The surface that this binder covers on its target, a bacterial DUF2489 domain-containing protein, is mostly helical, with an acidic loop alongside. The helices present a mixture of aliphatic, aromatic, polar and charged side chains, and the binder, a miniprotein of 82 residues, meets them with its β-strands and loops. Every structure and every effect on binding described here comes from computational prediction of the complex, with nothing measured in the laboratory.

Target sequence: MKMSHEEYIEKNRKRAVEIASGMIDGSVHYLEGVIELSSLRFKGCLPEDDSDFIAFSVVASEVDHLPIGASRQYWSKEALEKHELEIQQSIKWAKEVSLSECKSLVARFGA

Starting binder sequence: MRKIKVAFVVRPKDGRVVVAAKVFVDERMYVVRTYLDTDDPEELLRAAIELLREVLSDEEVSRWNLRPESFKVGHITIAEPV

The predicted pose of the binder on its target:
């Protein structure tokens, strides 16, 4: 990576805002977004104890057993069908407990 | 002194209640969970304390003054130390 530390931080903050905005308006799959936001926690864009990232890490850890995103390609059709109800219930729960943090990220770092 | 943050998840799962403690120590997150047949806040609190003891020392656990009314099914509780 050739960019400065400040440029790297700003890039990751912009990515976080893009993901959070998409989770709010439905253009990004909510659980995929939570998992990516949780991983951005380690990219230095905010303190590790930032309350928004803690919420995303908590939600991600509750859904990381589900076939979400690219990992679905490694699951049988039967396993995917078996988990679909849990995925839908998890989306509802994840929104209930973390949508306000998505809005917080956008308000804090949105242009 | 280690930076410790704790969050609890209480949610229904498969006819039972899951209590999960998410313990953030410095840069790492530890997840411990248990399953209960009750949603009684006092029992949820007792379970939460026992989960913390799986990851934290007794001295560290004593830093939290957890209360039963903080534990509701379907909620995340971010706990602040005393």
């Amino acid at each position: 990576m050739k960019m400065s530390h400040e440029e790297y931080i700003e890039k990751n903050r912009k990515r976080a805002v893009e993901i959070a905005s998409g989770m709010i308006d439905g253009s990004v799959h909510y659980l995929e977004g939570v998992i990516e936001l949780s991983s951005l926690r380690f990219k230095g864009c905010l303190p590790e104890d930032d309350s928004d990232f803690i919420a995303f890490s908590v939600v991600a850890s509750e859904v990381d057993h589900l076939p979400i995103g690219a990992s679905r390609q490694y699951w049988s059709k039967e396993a995917l069908e078996k988990h679909e109800l849990e995925i839908q219930q998890s989306i509802k729960w994840a929104k209930e407990v973390s949508l306000s943090e998505c809005k917080s990220l956008v308000a804090r770092f949105g242009a | 002194m280690r930076k410790i943050k704790v969050a609890f998840v209480v949610r229904p799962k498969d006819g039972r209640v899951v209590v999960a403690a998410k313990v953030f120590v410095d840069e790492r997150m530890y997840v411990v969970r248990t399953y209960l047949d009750t949603d009684d806040p006092e029992e949820l609190l007792r379970a939460a304390i026992e989960l913390l003891r799986e990851v934290l020392s007794d001295e560290e656990v004593s830093r939290w003054n957890l209360r039963p009314e903080s534990f509701k099914v379907g909620h995340i509780t971010i706990a602040e130390p005393v």

Each mutant carries one substitution in the binder and is compared with the incumbent, the best design up to that point, from which it is made.

The first mutant is E27→W, in a binder loop where the glutamate lies against the like-charged E48 of the target. The predicted effect is positive, and the mutant becomes the incumbent. The tryptophan rests on target E48, hydrogen-bonds to it and makes a backbone hydrogen bond with target R41, while binder R11 gains a hydrogen bond to target S90. Exchanging a repulsive charge for a broad neutral ring probably accounts for the gain.

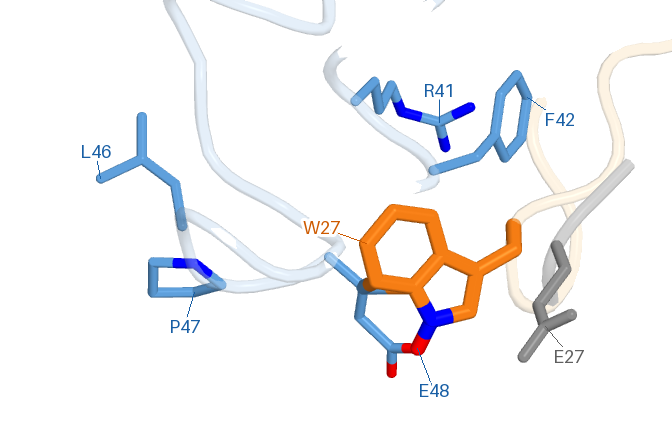
E27→W beside target R41, F42 and E48, with the old side chain in gray, the new one in orange and target residues in blue. Each close-up shows one of several predicted models, with close polar atoms joined by dashes; some don't hold up in repeat predictions, and the text doesn't count them.

On the third strand, R33→Y replaces an arginine that forms a salt bridge with target E62. The prediction is essentially unchanged, so arginine stays. The tyrosine finds no lasting contact, and the links from binder R11 and K13 to target S90 and E86 disappear, although binder I78 now touches target I54. This salt bridge appears dispensable, perhaps because binder R11 and K22 also pair with the same glutamate.

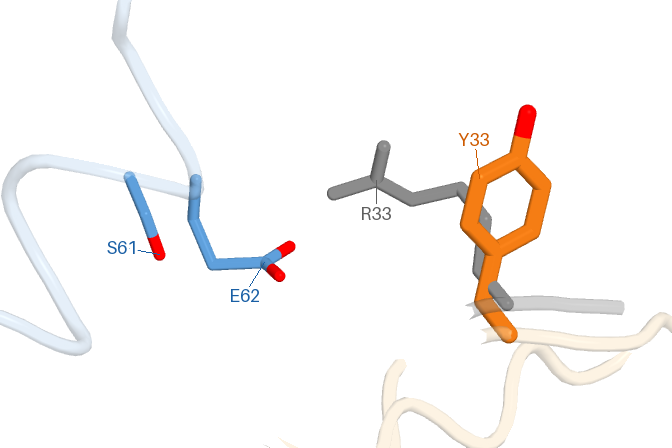
R33→Y with target S61 and E62.

W27→D exchanges the tryptophan that engages target R41 and E48 for a short acid. This mutant comes out behind in the prediction and is set aside. Aspartate only grazes target F42 and E48, and binder R11 loses its bond to target S90. It probably offers too little surface while returning negative charge to an acidic neighborhood.

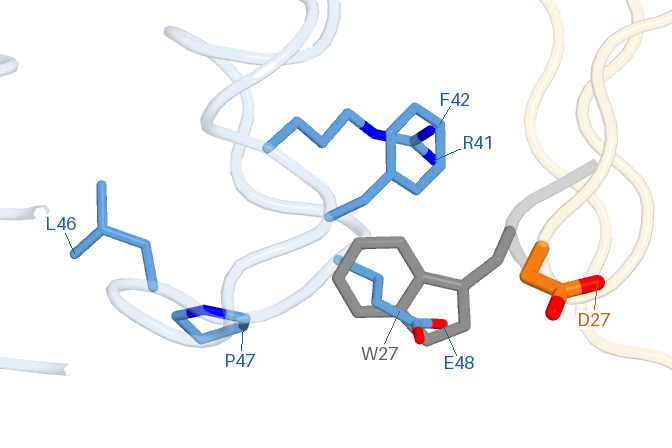
W27→D near target R41, F42 and E48.

V9→H alters a first-strand valine that sits against target E62 and W93. The predicted effect is strongly negative, and valine is retained. The mutant cannot be placed reliably on the target, so there are no new contacts to interpret. A larger, more polar ring may simply not fit the space that valine fills.

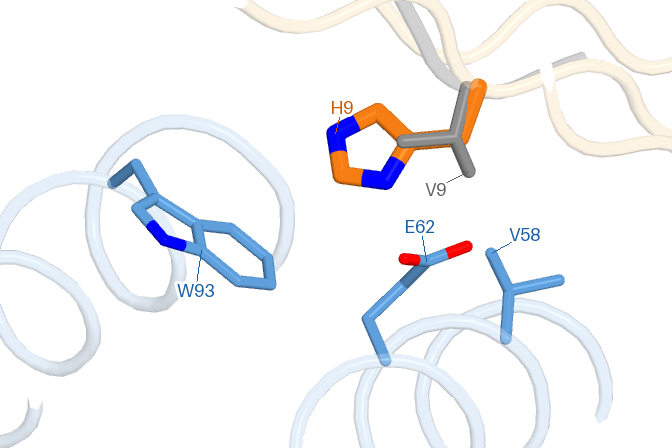
V9→H with target V58, E62 and W93.

In the fourth strand, I76→Y changes an isoleucine lying on the hydrophobic patch of target V58, W93 and V97. Mutant and incumbent come out about level, and the incumbent stands. Tyrosine keeps both target valines but loses the tryptophan, which suggests that the patch accepts extra bulk without rewarding it.

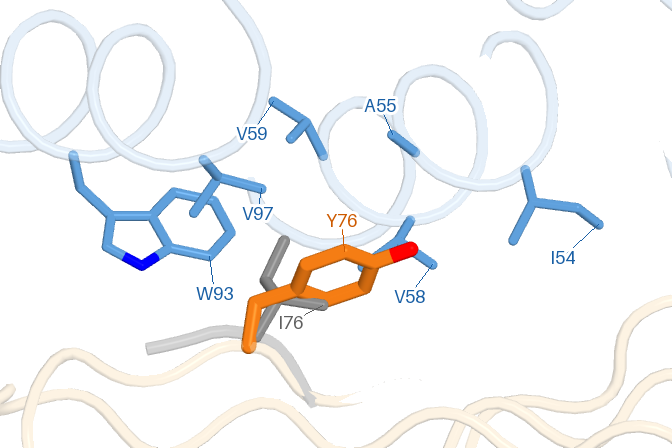
I76→Y facing target V58, W93 and V97.

F24→Y adds a hydroxyl to a second-strand ring that touches target R41, I54, S57 and V58. Here the predicted effect is negative, and phenylalanine remains. Tyrosine holds the first three contacts but trades packing against target V58 for a hydrogen bond to its backbone; the bond from binder R11 to target S90 also goes. The new hydrogen bond may not repay the cost of burying a polar group.

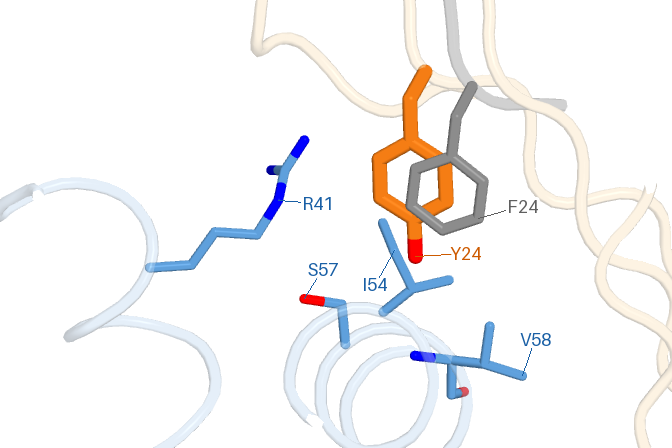
F24→Y among target R41, I54, S57 and V58.

On the same strand, K22→E reverses the charge of a lysine that lies along target V58 and E62, hydrogen-bonds to target S61 and forms a salt bridge with that glutamate. The mutant comes out far behind in the prediction and is dropped. No dependable arrangement of the complex emerges. Repulsion between the new carboxylate and target E62 is the likely cause.

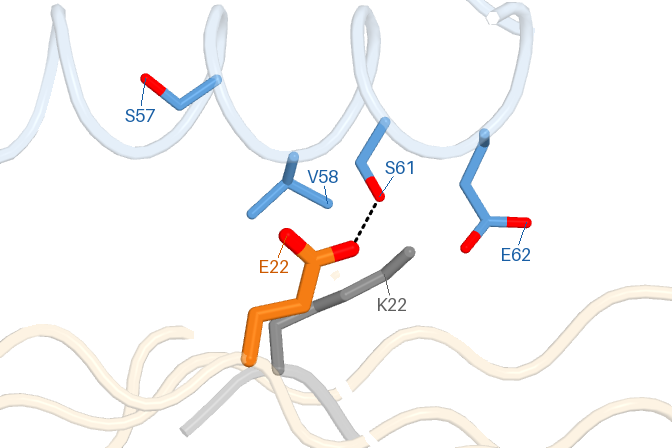
K22→E with target V58, S61 and E62.

W27→Y puts a different aromatic residue in place of the tryptophan bonded to target R41 and E48. The predicted effect is neutral, leaving tryptophan in place. Tyrosine preserves the backbone bond with target R41 and the packing against target E48, but not the hydrogen bond to the latter, and binder R11 again lets go of target S90. Taken with the two acids seen here, this suggests that a neutral aromatic surface matters more than either lost bond.

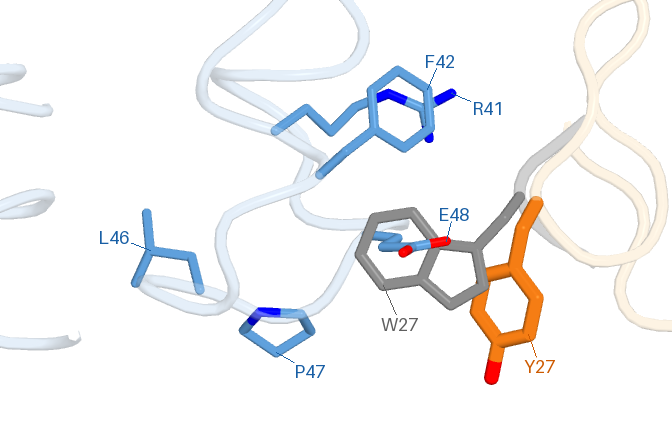
W27→Y beside target R41, F42 and E48.

K22→Y replaces the lysine that contacts target V58 and S61 and pairs with target E62. It comes out ahead in the prediction, and the new incumbent carries Y22 with W27. The ring lies across all three target residues, and the tyrosine hydrogen-bonds to both the serine and the glutamate. Elsewhere, binder V9, R11 and K13 lose contacts with target W93, S90 and E86, respectively. The site evidently needs no positive charge: lysine and tyrosine can both donate hydrogen bonds, unlike a carboxylate, and tyrosine probably adds better packing.

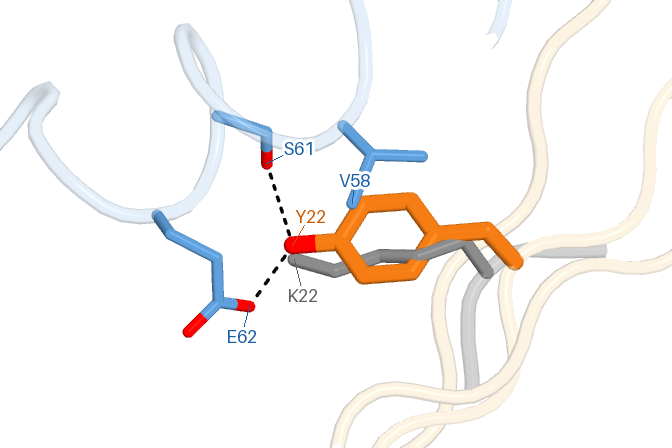
K22→Y against target V58, S61 and E62.

In the first strand, R11→V removes an arginine that forms a salt bridge with target E62 and leans on target W93. The predicted effect is negative, so arginine is kept. Valine still touches the tryptophan but offers nothing to the glutamate. The lost ion pair is the probable reason, and it may count for more now that binder position 22 is uncharged.

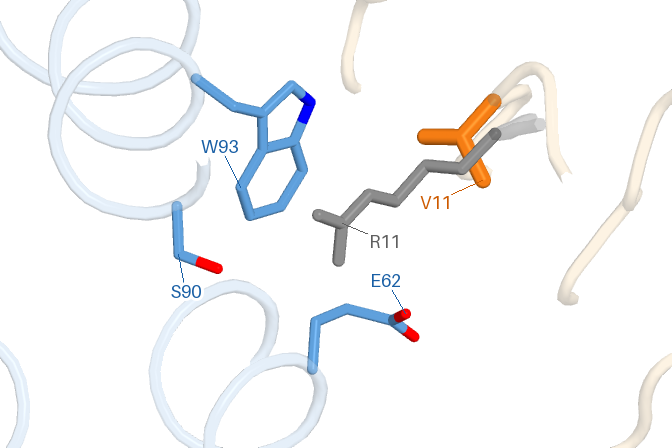
R11→V with target E62, S90 and W93.

I76→L swaps the isoleucine on target V58, W93 and V97 for its isomer. The prediction puts this mutant ahead, and L76 joins the incumbent. Leucine itself touches only the two valines, but binder V9 regains target W93 and binder I78 meets target A55. Since tyrosine reaches the same valines without benefit, the gain may come from how leucine's shape lets its neighbors settle.

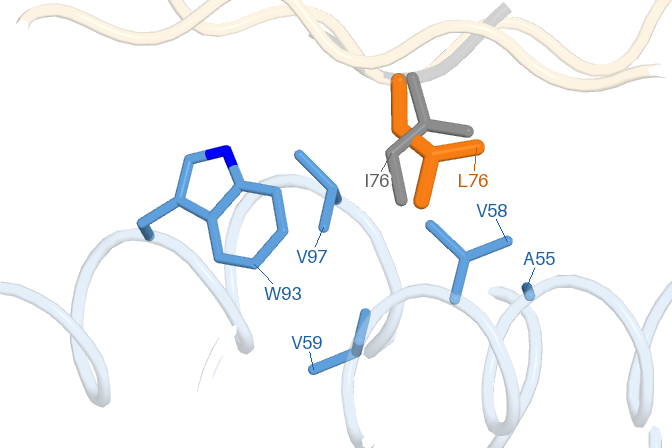
I76→L near target A55, V58, W93 and V97.

L45→A shortens a residue in the binder's first helix that has no persistent contact with the target. It makes no appreciable difference to the prediction and is not carried forward. Alanine is equally uninvolved, as expected for a position away from the interface.

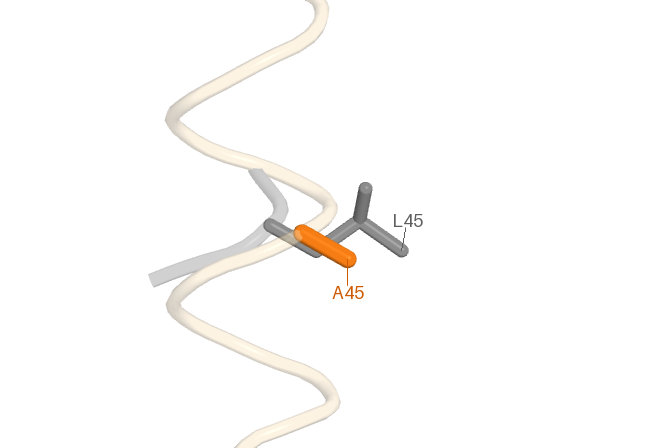
L45→A, with no target residue near enough to be drawn.

A7→I enlarges a first-strand alanine that only brushes target V58. The mutant falls behind in the prediction, and alanine stays. Isoleucine does press against that valine, and binder W27 recovers a backbone bond with target R41, but binder F24 loses target R41 and S57, and binder K5 loses target D49. The added bulk seems to prop apart surfaces that otherwise meet.

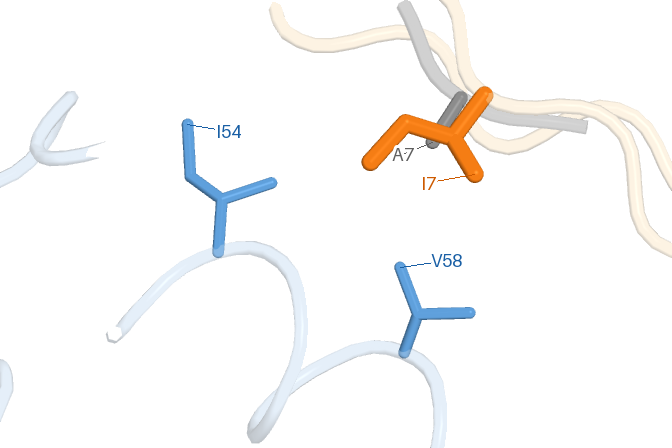
A7→I with target I54 and V58.

K5→E reverses the charge of a first-strand lysine that rests against target D49 and I54. The predicted effect is negligible, and the incumbent is unchanged. Glutamate keeps both contacts despite the nearby like charge. Binder M29 gains target S61, while binder W27 loses a backbone bond with target E48 and binder I78 parts from target A55. Charge appears to matter little at this position.

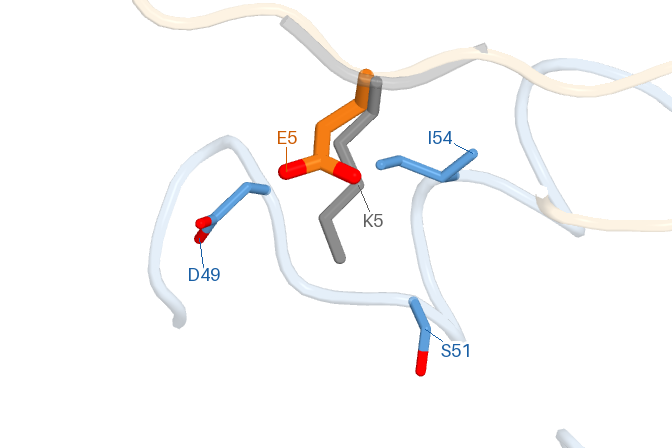
K5→E beside target D49, S51 and I54.

K5→A trims the same lysine, with its contacts to target D49 and I54, to a methyl group. The predicted effect is positive, and the substitution is carried forward. Alanine touches only target I54, while binder D26 gains a backbone hydrogen bond with target E48 and binder M29 reaches target S61. As long side chains of either charge fare alike, small size probably helps by letting nearby parts of the binder approach.

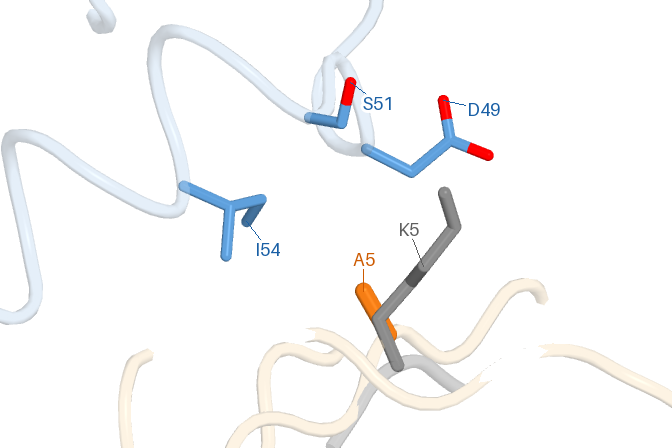
K5→A beside target D49, S51 and I54.

F24→M puts a flexible chain in place of the ring that spans target R41, I54, S57 and V58. The two designs are about even in the prediction, so phenylalanine stays. Methionine retains only target I54, and binder M29 loses target S61. The contacts do not explain why this costs so little, though the contrast with tyrosine hints that nonpolar character matters more than a ring.

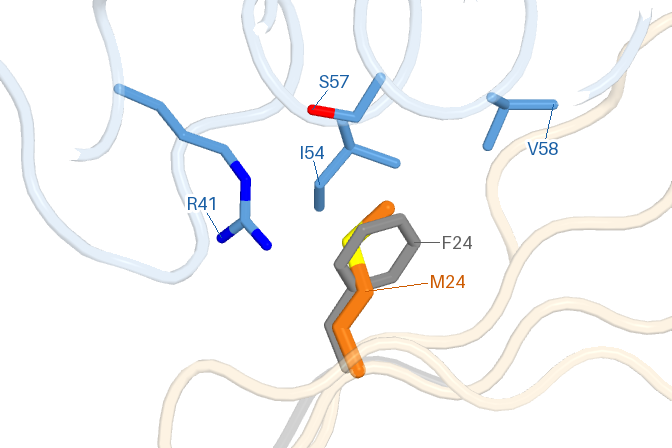
F24→M among target R41, I54, S57 and V58.

The best design of the series combines K5→A, K22→Y, E27→W and I76→L. It comes out far ahead of the start in the prediction, and its interface is modelled with confidence.

Final binder sequence: MRKIAVAFVVRPKDGRVVVAAYVFVDWRMYVVRTYLDTDDPEELLRAAIELLREVLSDEEVSRWNLRPESFKVGHLTIAEPV

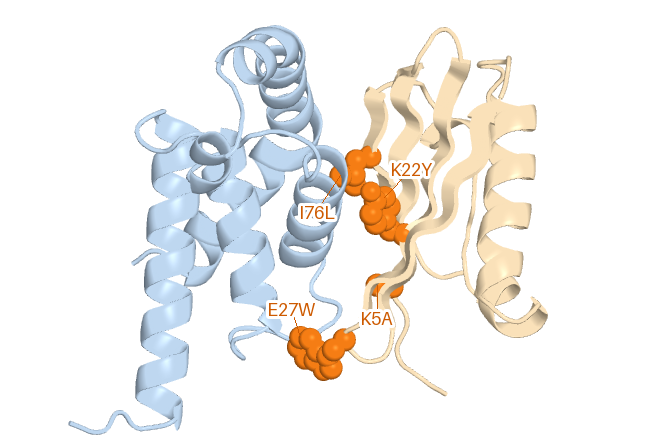
The whole final complex, with the target in pale blue, the binder in pale orange and side chains that differ from the start as orange spheres.

Against this target, the predictions favor a sheet that lays nonpolar side chains over target I54, V58, W93 and V97: valine at binder position 9, phenylalanine or methionine at 24 and leucine at 76. Around target S61 and E62 they favor hydrogen-bond donors, with tyrosine at binder position 22 and a salt-bridging arginine at 11, whereas the arginine at 33 is replaceable. Beside target E48, tryptophan or tyrosine suits binder position 27, and alanines at 5 and 7 appear to leave room for the surfaces to close. The binder features to avoid, on the same computed evidence, are acids at 22 and 27, histidine at 9, a bulky branched residue at 7, a hydroxyl on the ring at 24 and loss of the charge at 11.